Client: Here is the target, a GIY-YIG nuclease family protein from Bacteroidota: MYFAYVIQCINFPDYFYKGHCENLEVRLKQHNSLKTKSNKHYAPFRIVYFEPFDTRDQAILKEKYWKTGAGRRYLQKILITVP

And here is the starting nanobody: DVQLVESGGGLVHPGGSLRLSCAASGRTSGINMMGWFRQAPGKDREFVAAIMWINGNTYYADSVQGRFTISRDNDKNSVYLQMNSLKPEDTAVYYCAAIALYYDADTTEIYKYWGRGTQVTVSS

In silico complex, binder last:
């Protein structure tokens, strides 16, 4: 099982990162341990949304969609309702 | 702590149907996703179906698409798997699973829960 996920910077709440992984807990720990080069200056993060997929390619396609304008607008609507 | 209890397994003929149920209890407020995995003898546990709690979106493994339907009870922390057009290759132990997210000041705590499983046998 694979996941497409969205994480939010706790200290800069307008900053979001989108990715895919096989294990949400492991990947979040990597982001928070400064092991990712692209967003290490914005740790710590929290997961705010994810979707499960049968294949890696499906998760990659969803991540790519979330990186488009339409995908970003979809996420904004979803994240307003996340507790 | 979340506890998951499956029911509804059994023996059916090929082409038959079964409906599995999974009830969640305990600290259920953080449940974000519930679903089903299965494990046949000598094989790895594989994904079957999932439903997202916030929006009701459903996800299926390619091998069950169009034959299985996952649903949830609006007033209970329960999910159901309607299995139609069953084949011998669907024979497995079916496990209910849940992912819960709990937010704290620094990050998200993520918990994965499993039921004990229910046997489904499809045999002529």
């Amino acid at each position: 099982m694979y996941f497409a996920y969205v994480i939010q910077c706790i200290n800069f709440p307008d900053y979001f990162y989108k990715g895919h992984c096989e294990n949400l807990e492991v990947r979040l720990k990597q982001h928070n341990s400064l092991k990712t080069k692209s967003n290490k200056h914005y740790a710590p993060f929290r997961i705010v949304y994810f979707e499960p997929f049968d294949t890696r390619d499906q998760a990659i396609l969803k991540e790519k969609y979330w990186k488009t304008g339409a995908g970003r607008r979809y996420l904004q609507k979803i994240l307003i309702t996340v507790p | 702590d979340v506890q998951l209890v499956e029911s509804g397994g059994g023996l059916v003929h090929p082409g038959g149907s079964l409906r599995l149920s999974c009830a969640a209890s305990g600290r259920t407020s953080g449940i974000n996703m519930m679903g089903w995995f299965r494990q046949a003898p000598g094989k790895d546990r594989e994904f079957v179906a999932a439903i997202m709690w916030i929006n009701g979106n459903t996800y299926y493994a390619d091998s069950v698409q169009g034959r299985f339907t996952i649903s949830r009870d609006n007033d209970k922390n329960s999910v159901y798997l309607q299995m139609n057009s069953l084949k011998p290759e669907d024979t497995a132990v079916y496990y209910c699973a849940a992912i819960a997210l709990y937010y704290d000041a620094d990050t998200t705590e993520i918990y994965k829960y499993w039921g004990r499983g229910t046997q489904v046998t499809v045999s002529s």

Where do they meet?

Consultant: Mainly along target strand residues Phe45 to Phe53 and nearby helices. Binder Asn32, Met33, Met52, Ile99 and Leu101 surround target Phe50. Numbering is sequential along each chain, not an antibody scheme. All structures and effects on binding are computed predictions, not measurements.

Client: What about the binder's CDR3 mutations p.Leu101Ala, p.Tyr103Trp and p.Thr107Ala?

Consultant: Leu101 touches target Phe50, Tyr103 touches target Arg46, and Thr107 hydrogen-bonds to target Asn32 and the Phe45 backbone. Predicted affinity falls sharply, and no reliable pose emerges. The alanines may remove useful packing and bonds, but their effects cannot be separated from tryptophan's.

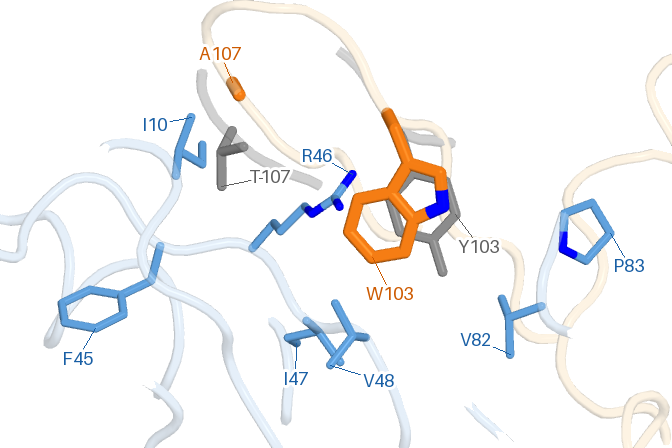
Binder p.Tyr103Trp and p.Thr107Ala near target Phe45 and Arg46, with old side chains gray, new ones orange and target residues blue. These views use one predicted model apiece and draw its polar contacts as dashes; only those that persist from model to model count as bonds in the text.

Client: And p.Met33Trp with p.Thr107Val?

Consultant: Met33 in CDR1 rests against target Phe50 and Pro52, while Thr107 makes those hydrogen bonds. The pair is predicted to be strongly deleterious, with no dependable placement. Tryptophan may be too bulky, and valine lacks threonine's hydroxyl.

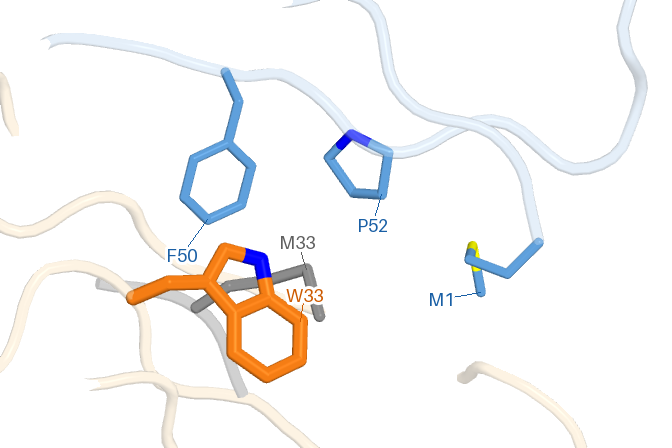
Binder p.Met33Trp near target Phe50 and Pro52.

Client: How about p.Met33Asp, p.Leu101Arg and p.Asp106Ile?

Consultant: Met33 and Leu101 share target Phe50; Asp106 in CDR3 grazes target Ile10, Pro44 and Phe45. This is predicted to impair binding severely. The pose is uncertain, but burying charges beside an aromatic ring is probably costly.

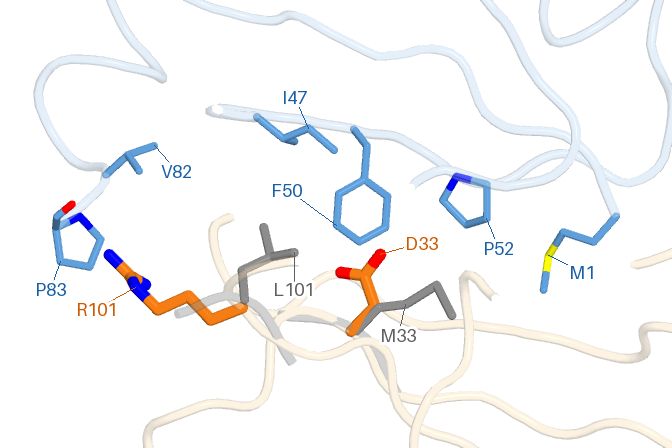
Binder p.Leu101Arg and p.Met33Asp, overlaid on the parent pose near target Phe50.

Client: What do p.Asn32Pro and p.Met52Gln do?

Consultant: Binder Asn32 in CDR1 and Met52 in CDR2 touch target Phe50, and Met52 also reaches target Pro52. Predicted affinity falls steeply. Pro32 keeps its contact, while Gln52 instead meets target Tyr49 and bonds to the Phe50 backbone. Lost nonpolar packing or proline's rigidity could be responsible.

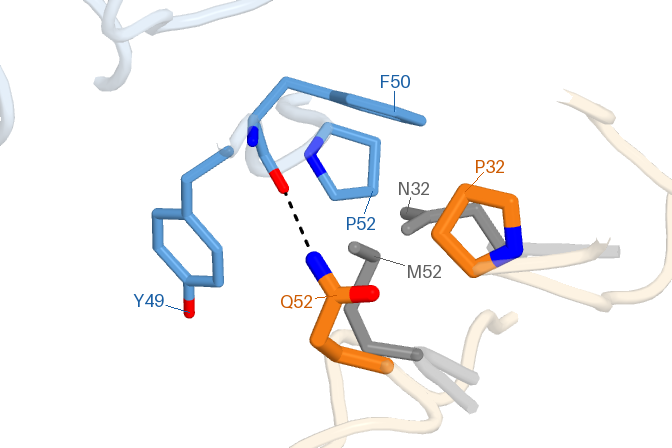
Binder p.Met52Gln and p.Asn32Pro near target Tyr49, Phe50 and Pro52.

Client: And p.Asp106Gly with p.Thr108Ile?

Consultant: Asp106 only skims the target, but Thr108 in CDR3 hydrogen-bonds to the backbone of target Ile47. The mutant is predicted to be highly deleterious and has no trustworthy pose. Isoleucine has no hydroxyl to offer, and glycine may loosen the loop.

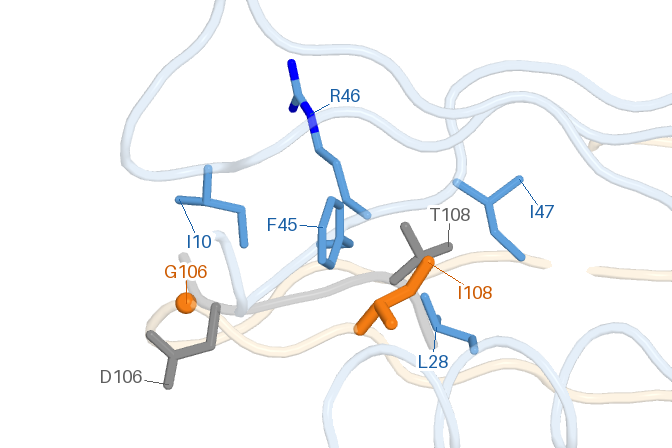
Binder p.Thr108Ile and p.Asp106Gly near target Phe45 and Ile47.

Client: What about p.Tyr59Leu, p.Ala105Phe and p.Thr107Tyr?

Consultant: Tyr59 in CDR2 lies along target Glu51, Pro52 and Phe53, bonding to the glutamate. In CDR3, Ala105 brushes target Ile10, and Thr107 bonds to target Asn32 and Phe45. Predicted affinity falls greatly, leaving the pose unresolved. Leucine cannot replace tyrosine's bond, and the new rings may crowd CDR3.

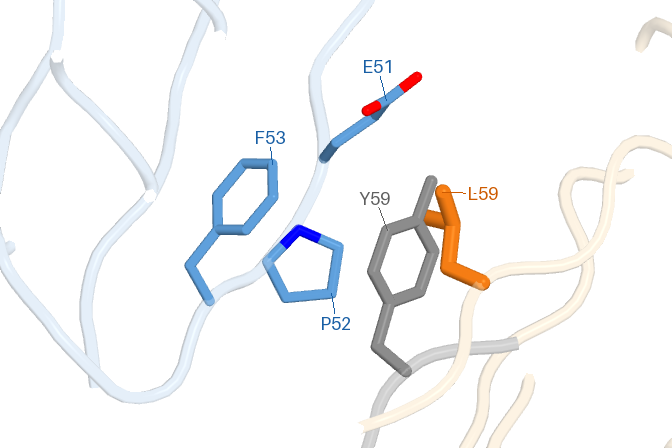
Binder p.Tyr59Leu near target Glu51, Pro52 and Phe53.

Client: How do p.Asn32Tyr, p.Asn57Phe and p.Ile110Lys fare?

Consultant: Binder Asn32 touches target Phe50, and Asn57 in CDR2 grazes target Tyr49, Glu51 and Tyr74. Ile110 in CDR3 sits against target Leu24, Glu25 and Ile47. The set is predicted to impair binding badly, without a convincing pose. Added bulk, or charge at a partly nonpolar patch, may explain it.

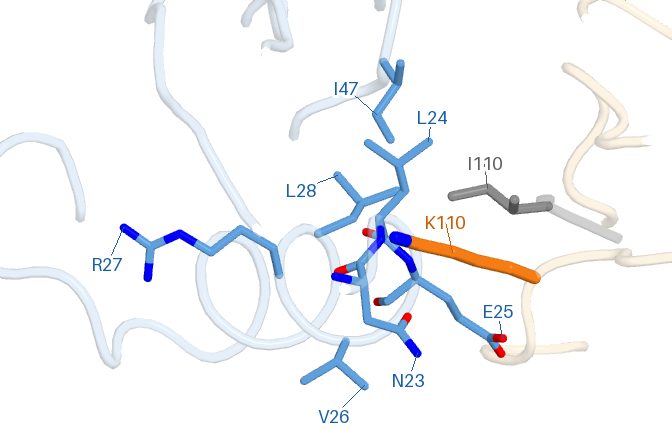
Binder p.Ile110Lys, overlaid on the parent pose near target Leu24, Glu25 and Ile47.

Client: And p.Ile54Asn with p.Tyr103Trp?

Consultant: Ile54 in CDR2 contacts target Tyr49 and Val82; Tyr103 contacts target Arg46. This is predicted to be strongly deleterious, with no reliable placement. Asparagine may be too polar for that patch, or tryptophan too large beside the strand.

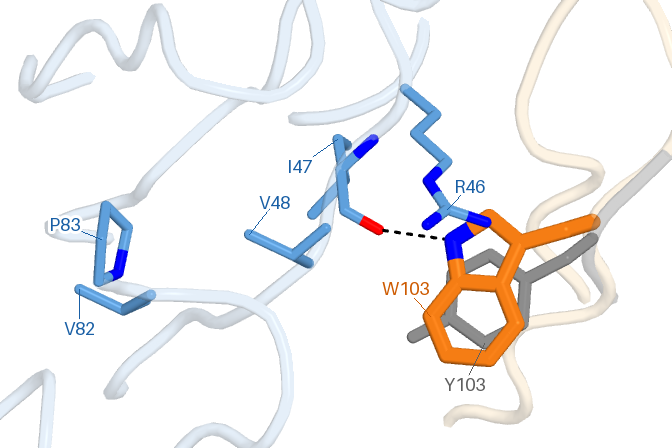
Binder p.Tyr103Trp near target Arg46 and Ile47.

Client: What about p.Asn32Gln with p.Ile110Val?

Consultant: Binder Asn32 meets target Phe50, and Ile110 meets target Leu24, Glu25 and Ile47. Predicted affinity rises, so this becomes the parent sequence. Gln32 keeps its contact, Val110 retains only target Glu25, and Leu101 gains target Ile47. These conservative changes may let the loops settle better, though neither is tested alone.

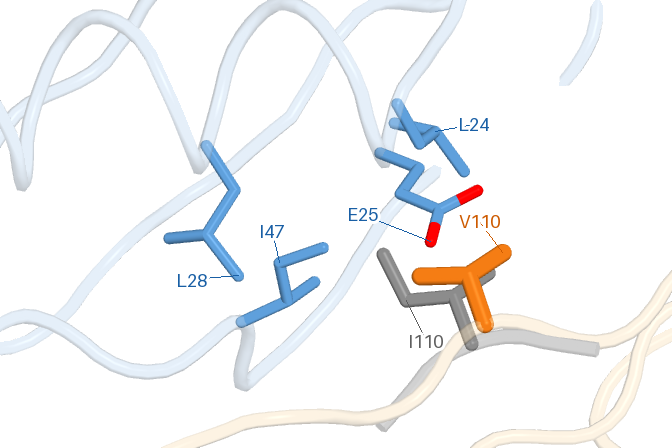
Binder p.Ile110Val near target Leu24, Glu25 and Ile47.

Client: How about p.Tyr59His, p.Asp106Phe and p.Glu109Tyr?

Consultant: Tyr59 bonds to target Glu51, Asp106 grazes target Ile10 and Pro44, and Glu109 in CDR3 has no lasting contact. The combination is predicted to improve binding and becomes the parent sequence. His59 keeps tyrosine's packing and bonds to the target Pro52 backbone, while Met52 and Asn57 engage target Glu51. Phe106 and Tyr109 make little or no contact, so a better CDR2 fit is plausible, though not isolated.

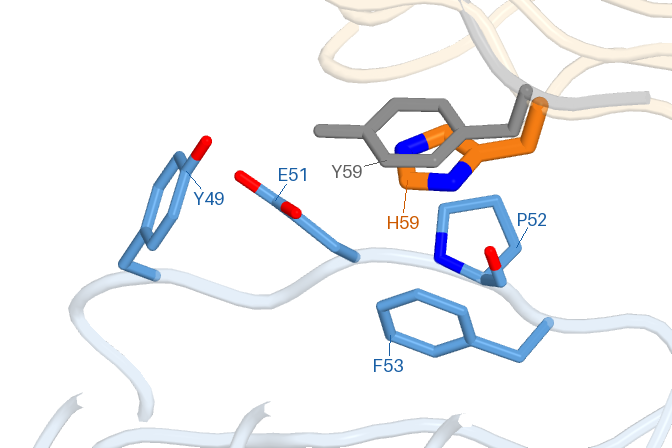
Binder p.Tyr59His near target Glu51, Pro52 and Phe53.

Client: And p.Ala50Leu, p.Val110Lys and p.Lys112Ala?

Consultant: Ala50 in CDR2 brushes target Pro52. In CDR3, Val110 touches target Glu25 and Lys112 grazes target Asn23. Predicted affinity falls sharply, and the pose is undetermined. Leucine may crowd the strand, and lysine at 110 is again suspect despite the nearby glutamate.

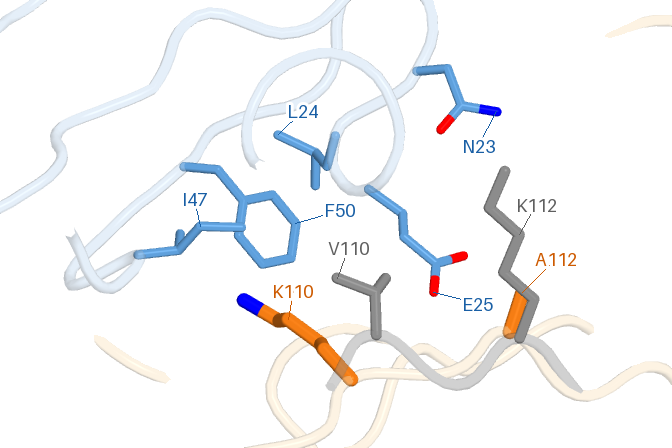
Binder p.Val110Lys and p.Lys112Ala, overlaid on the parent pose near target Asn23 and Glu25.

Client: What do p.Met52Leu, p.Asn55Tyr and p.Phe106Tyr do?

Consultant: Met52 spans target Phe50 to Pro52, Asn55 in CDR2 bonds to target Tyr49 and Tyr74, and Phe106 is peripheral. The mutations are predicted to impair binding severely, yielding no credible pose. Branched leucine may fit less well than flexible methionine, and tyrosine probably cannot reproduce asparagine's bonds.

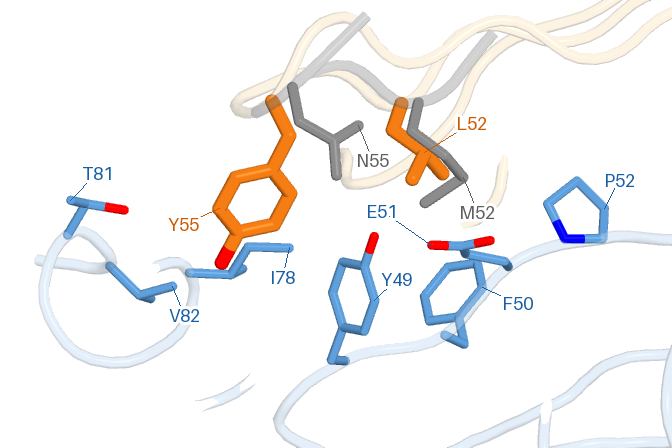
Binder p.Asn55Tyr and p.Met52Leu near target Tyr49 and Phe50.

Client: What about p.Trp53Thr, p.Asp104Ser and p.Tyr111Lys?

Consultant: Trp53 in CDR2, and Asp104 and Tyr111 in CDR3, lack persistent target contacts. The mutant is predicted to be beneficial and becomes the parent sequence. The replacements also lack such contacts, while Ile54 gains target Ile78 and Met52 loses target Pro52. The contacts do not clearly explain the gain.

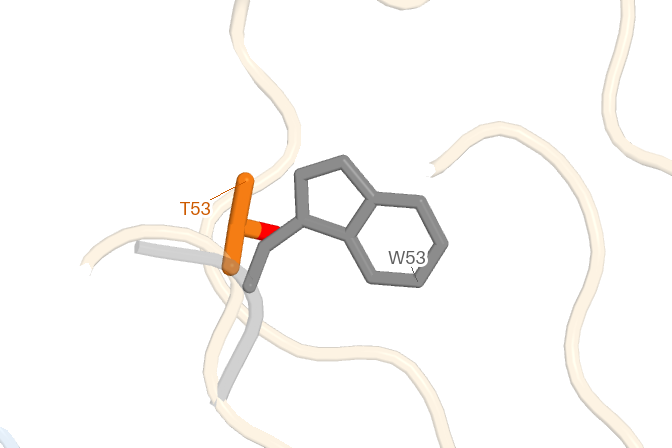
Binder p.Trp53Thr, with no target residue close enough to draw.

Client: And p.Asn55Arg, p.His59Tyr and p.Phe106Met?

Consultant: Asn55 bonds to target Tyr49 and Tyr74, His59 bonds to the target Pro52 backbone, and Phe106 skims the edge. Predicted affinity falls. Arg55 leans on target Ile78 instead, and Tyr59 bonds to target Glu51 as Asn57 loses that bond. Disrupted asparagine bonding is a likely cost.

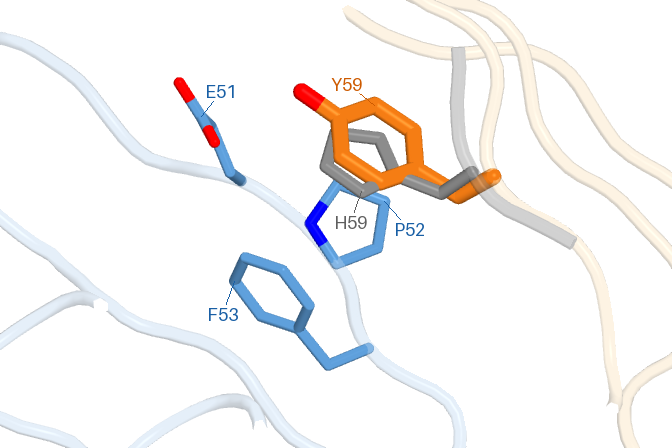
Binder p.His59Tyr near target Glu51, Pro52 and Phe53.

Client: How do p.Thr107Asp, p.Thr108Glu and p.Val110Ile fare?

Consultant: Thr107 now only grazes the target, Thr108 touches and bonds to target Ile47, and Val110 meets target Glu25. This is predicted to be highly deleterious. Ile110 regains target Leu24 and Ile47, but neither acidic residue holds a contact. Losing the Thr108 backbone bond probably matters.

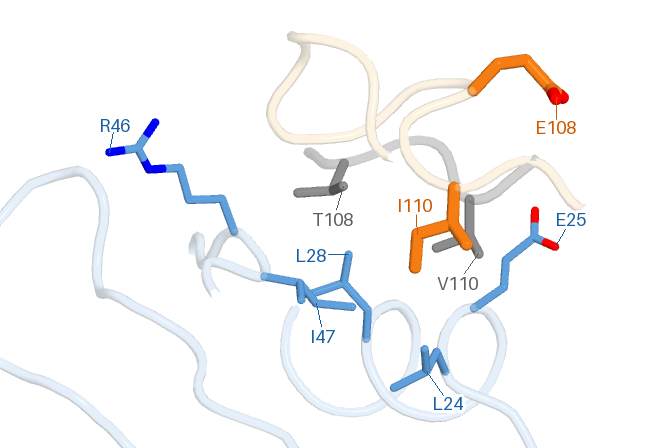
Binder p.Val110Ile and p.Thr108Glu near target Leu24, Glu25 and Ile47.

Client: What about p.His59Tyr with p.Phe106Asp?

Consultant: His59 lies along target Glu51 to Phe53, and Phe106 brushes target Ile10, Asn32, Pro44 and Phe45. The pair is predicted to be neutral, so the parent sequence stays. Tyr59 keeps the packing and bonds to target Glu51, Asp106 stays peripheral, and some other CDR2 contacts lapse. Either ring seems acceptable, which points toward Arg55 as the earlier liability.

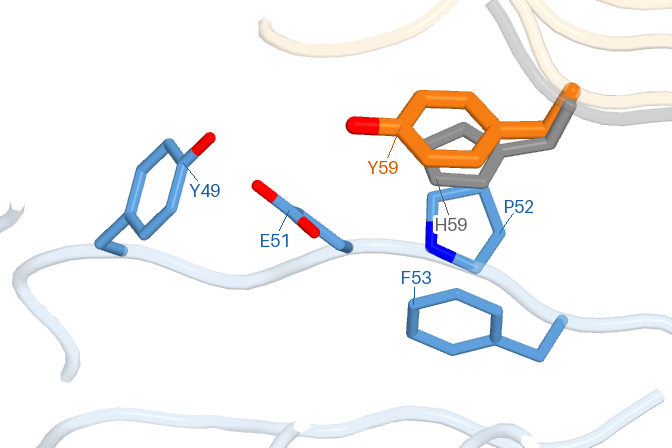
Binder p.His59Tyr near target Tyr49, Glu51 and Pro52.

Client: And p.Ile54Leu, p.Asn55Tyr and p.Thr108Lys?

Consultant: Ile54 nestles against target Tyr49, Ile78 and Val82. Asn55 bonds to target Tyr49 and Tyr74, and Thr108 to target Ile47. Predicted affinity falls steeply, with no dependable pose. Hydrogen bonds in both CDR2 and CDR3 are probably lost together.

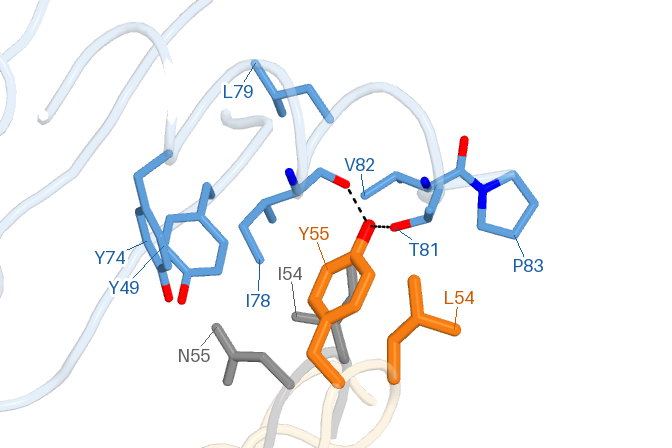
Binder p.Asn55Tyr and p.Ile54Leu near target Tyr49, Tyr74 and Ile78.

Client: How about p.Asn57His, p.Leu101Ile and p.Phe106Tyr?

Consultant: Asn57 bonds to target Glu51 and Tyr74, Leu101 touches target Ile47 and Phe50, and Phe106 is marginal. The set is predicted to impair binding greatly. Ile101 keeps its contacts, but His57 merely rests on target Tyr74, Tyr106 disengages, and Thr108 releases target Ile47. The missing hydrogen bonds likely contribute.

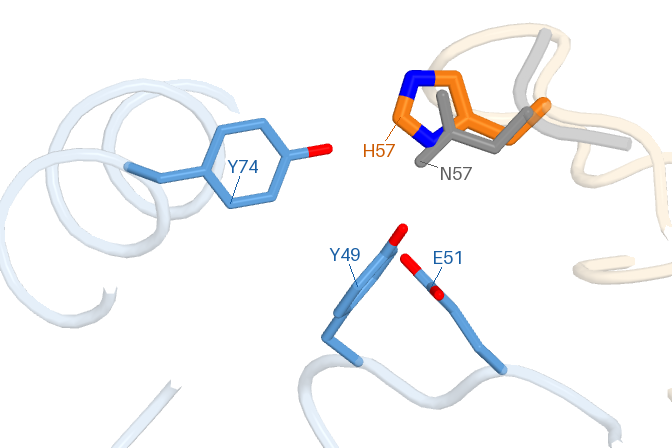
Binder p.Asn57His near target Glu51 and Tyr74.

Client: And p.Leu101Gly with p.Phe106Leu?

Consultant: Leu101 bridges target Ile47 and Phe50, while Phe106 skims the edge. Predicted affinity falls. Neither replacement holds a contact, and others rearrange, with Gln32 bonding to the target Ile47 backbone. That probably fails to make up for the packing that glycine removes.

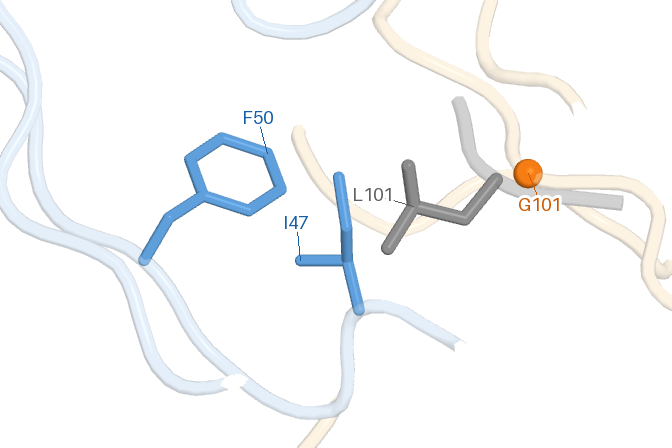
Binder p.Leu101Gly near target Ile47 and Phe50.

Client: Which design comes out best?

Consultant: The current parent sequence: DVQLVESGGGLVHPGGSLRLSCAASGRTSGIQMMGWFRQAPGKDREFVAAIMTINGNTHYADSVQGRFTISRDNDKNSVYLQMNSLKPEDTAVYYCAAIALYYSAFTTYVKKYWGRGTQVTVSS

It carries p.Asn32Gln, p.Trp53Thr, p.Tyr59His, p.Asp104Ser, p.Asp106Phe, p.Glu109Tyr, p.Ile110Val and p.Tyr111Lys. It is predicted to bind far better than the starting nanobody, with a confidently modelled interface.

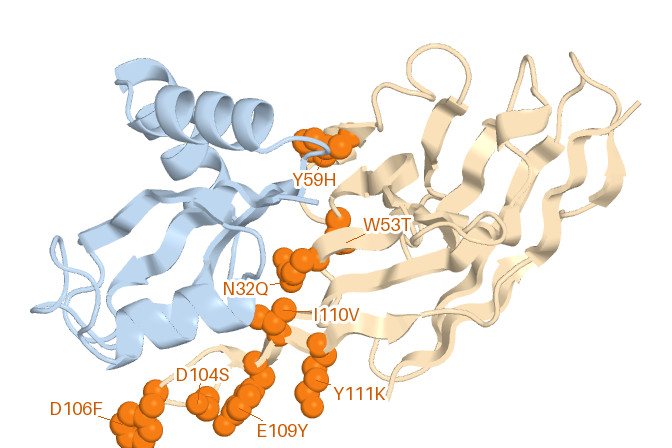
The final complex, with the target pale blue, the binder pale orange and side chains changed from the start as orange spheres.

Client: So what does this target want from a binder?

Consultant: The predictions favor nonpolar packing around target Phe50, supplied by binder Met33, Met52, Ile99 and Leu101, with Gln32 alongside. Binder Ile54 covers target Tyr49, Ile78 and Val82, Tyr103 lies against target Arg46, and framework Phe37 and Phe47 meet target Met1.

They also favor compact hydrogen-bonding side chains: Asn55 and Asn57 for target Tyr49, Glu51 and Tyr74, and Thr108 for the target Ile47 backbone. Histidine or tyrosine suits binder position 59, valine suits 110, and peripheral 106 appears to accept phenylalanine or aspartate.

They disfavor charge or extra bulk around target Phe50, shrinking Leu101, larger replacements for those asparagines or Thr108, tryptophan at binder position 103 and lysine at 110. Every mutant replacing Thr107 also fares poorly. Because mutations always come in groups here, each single-position preference remains an inference.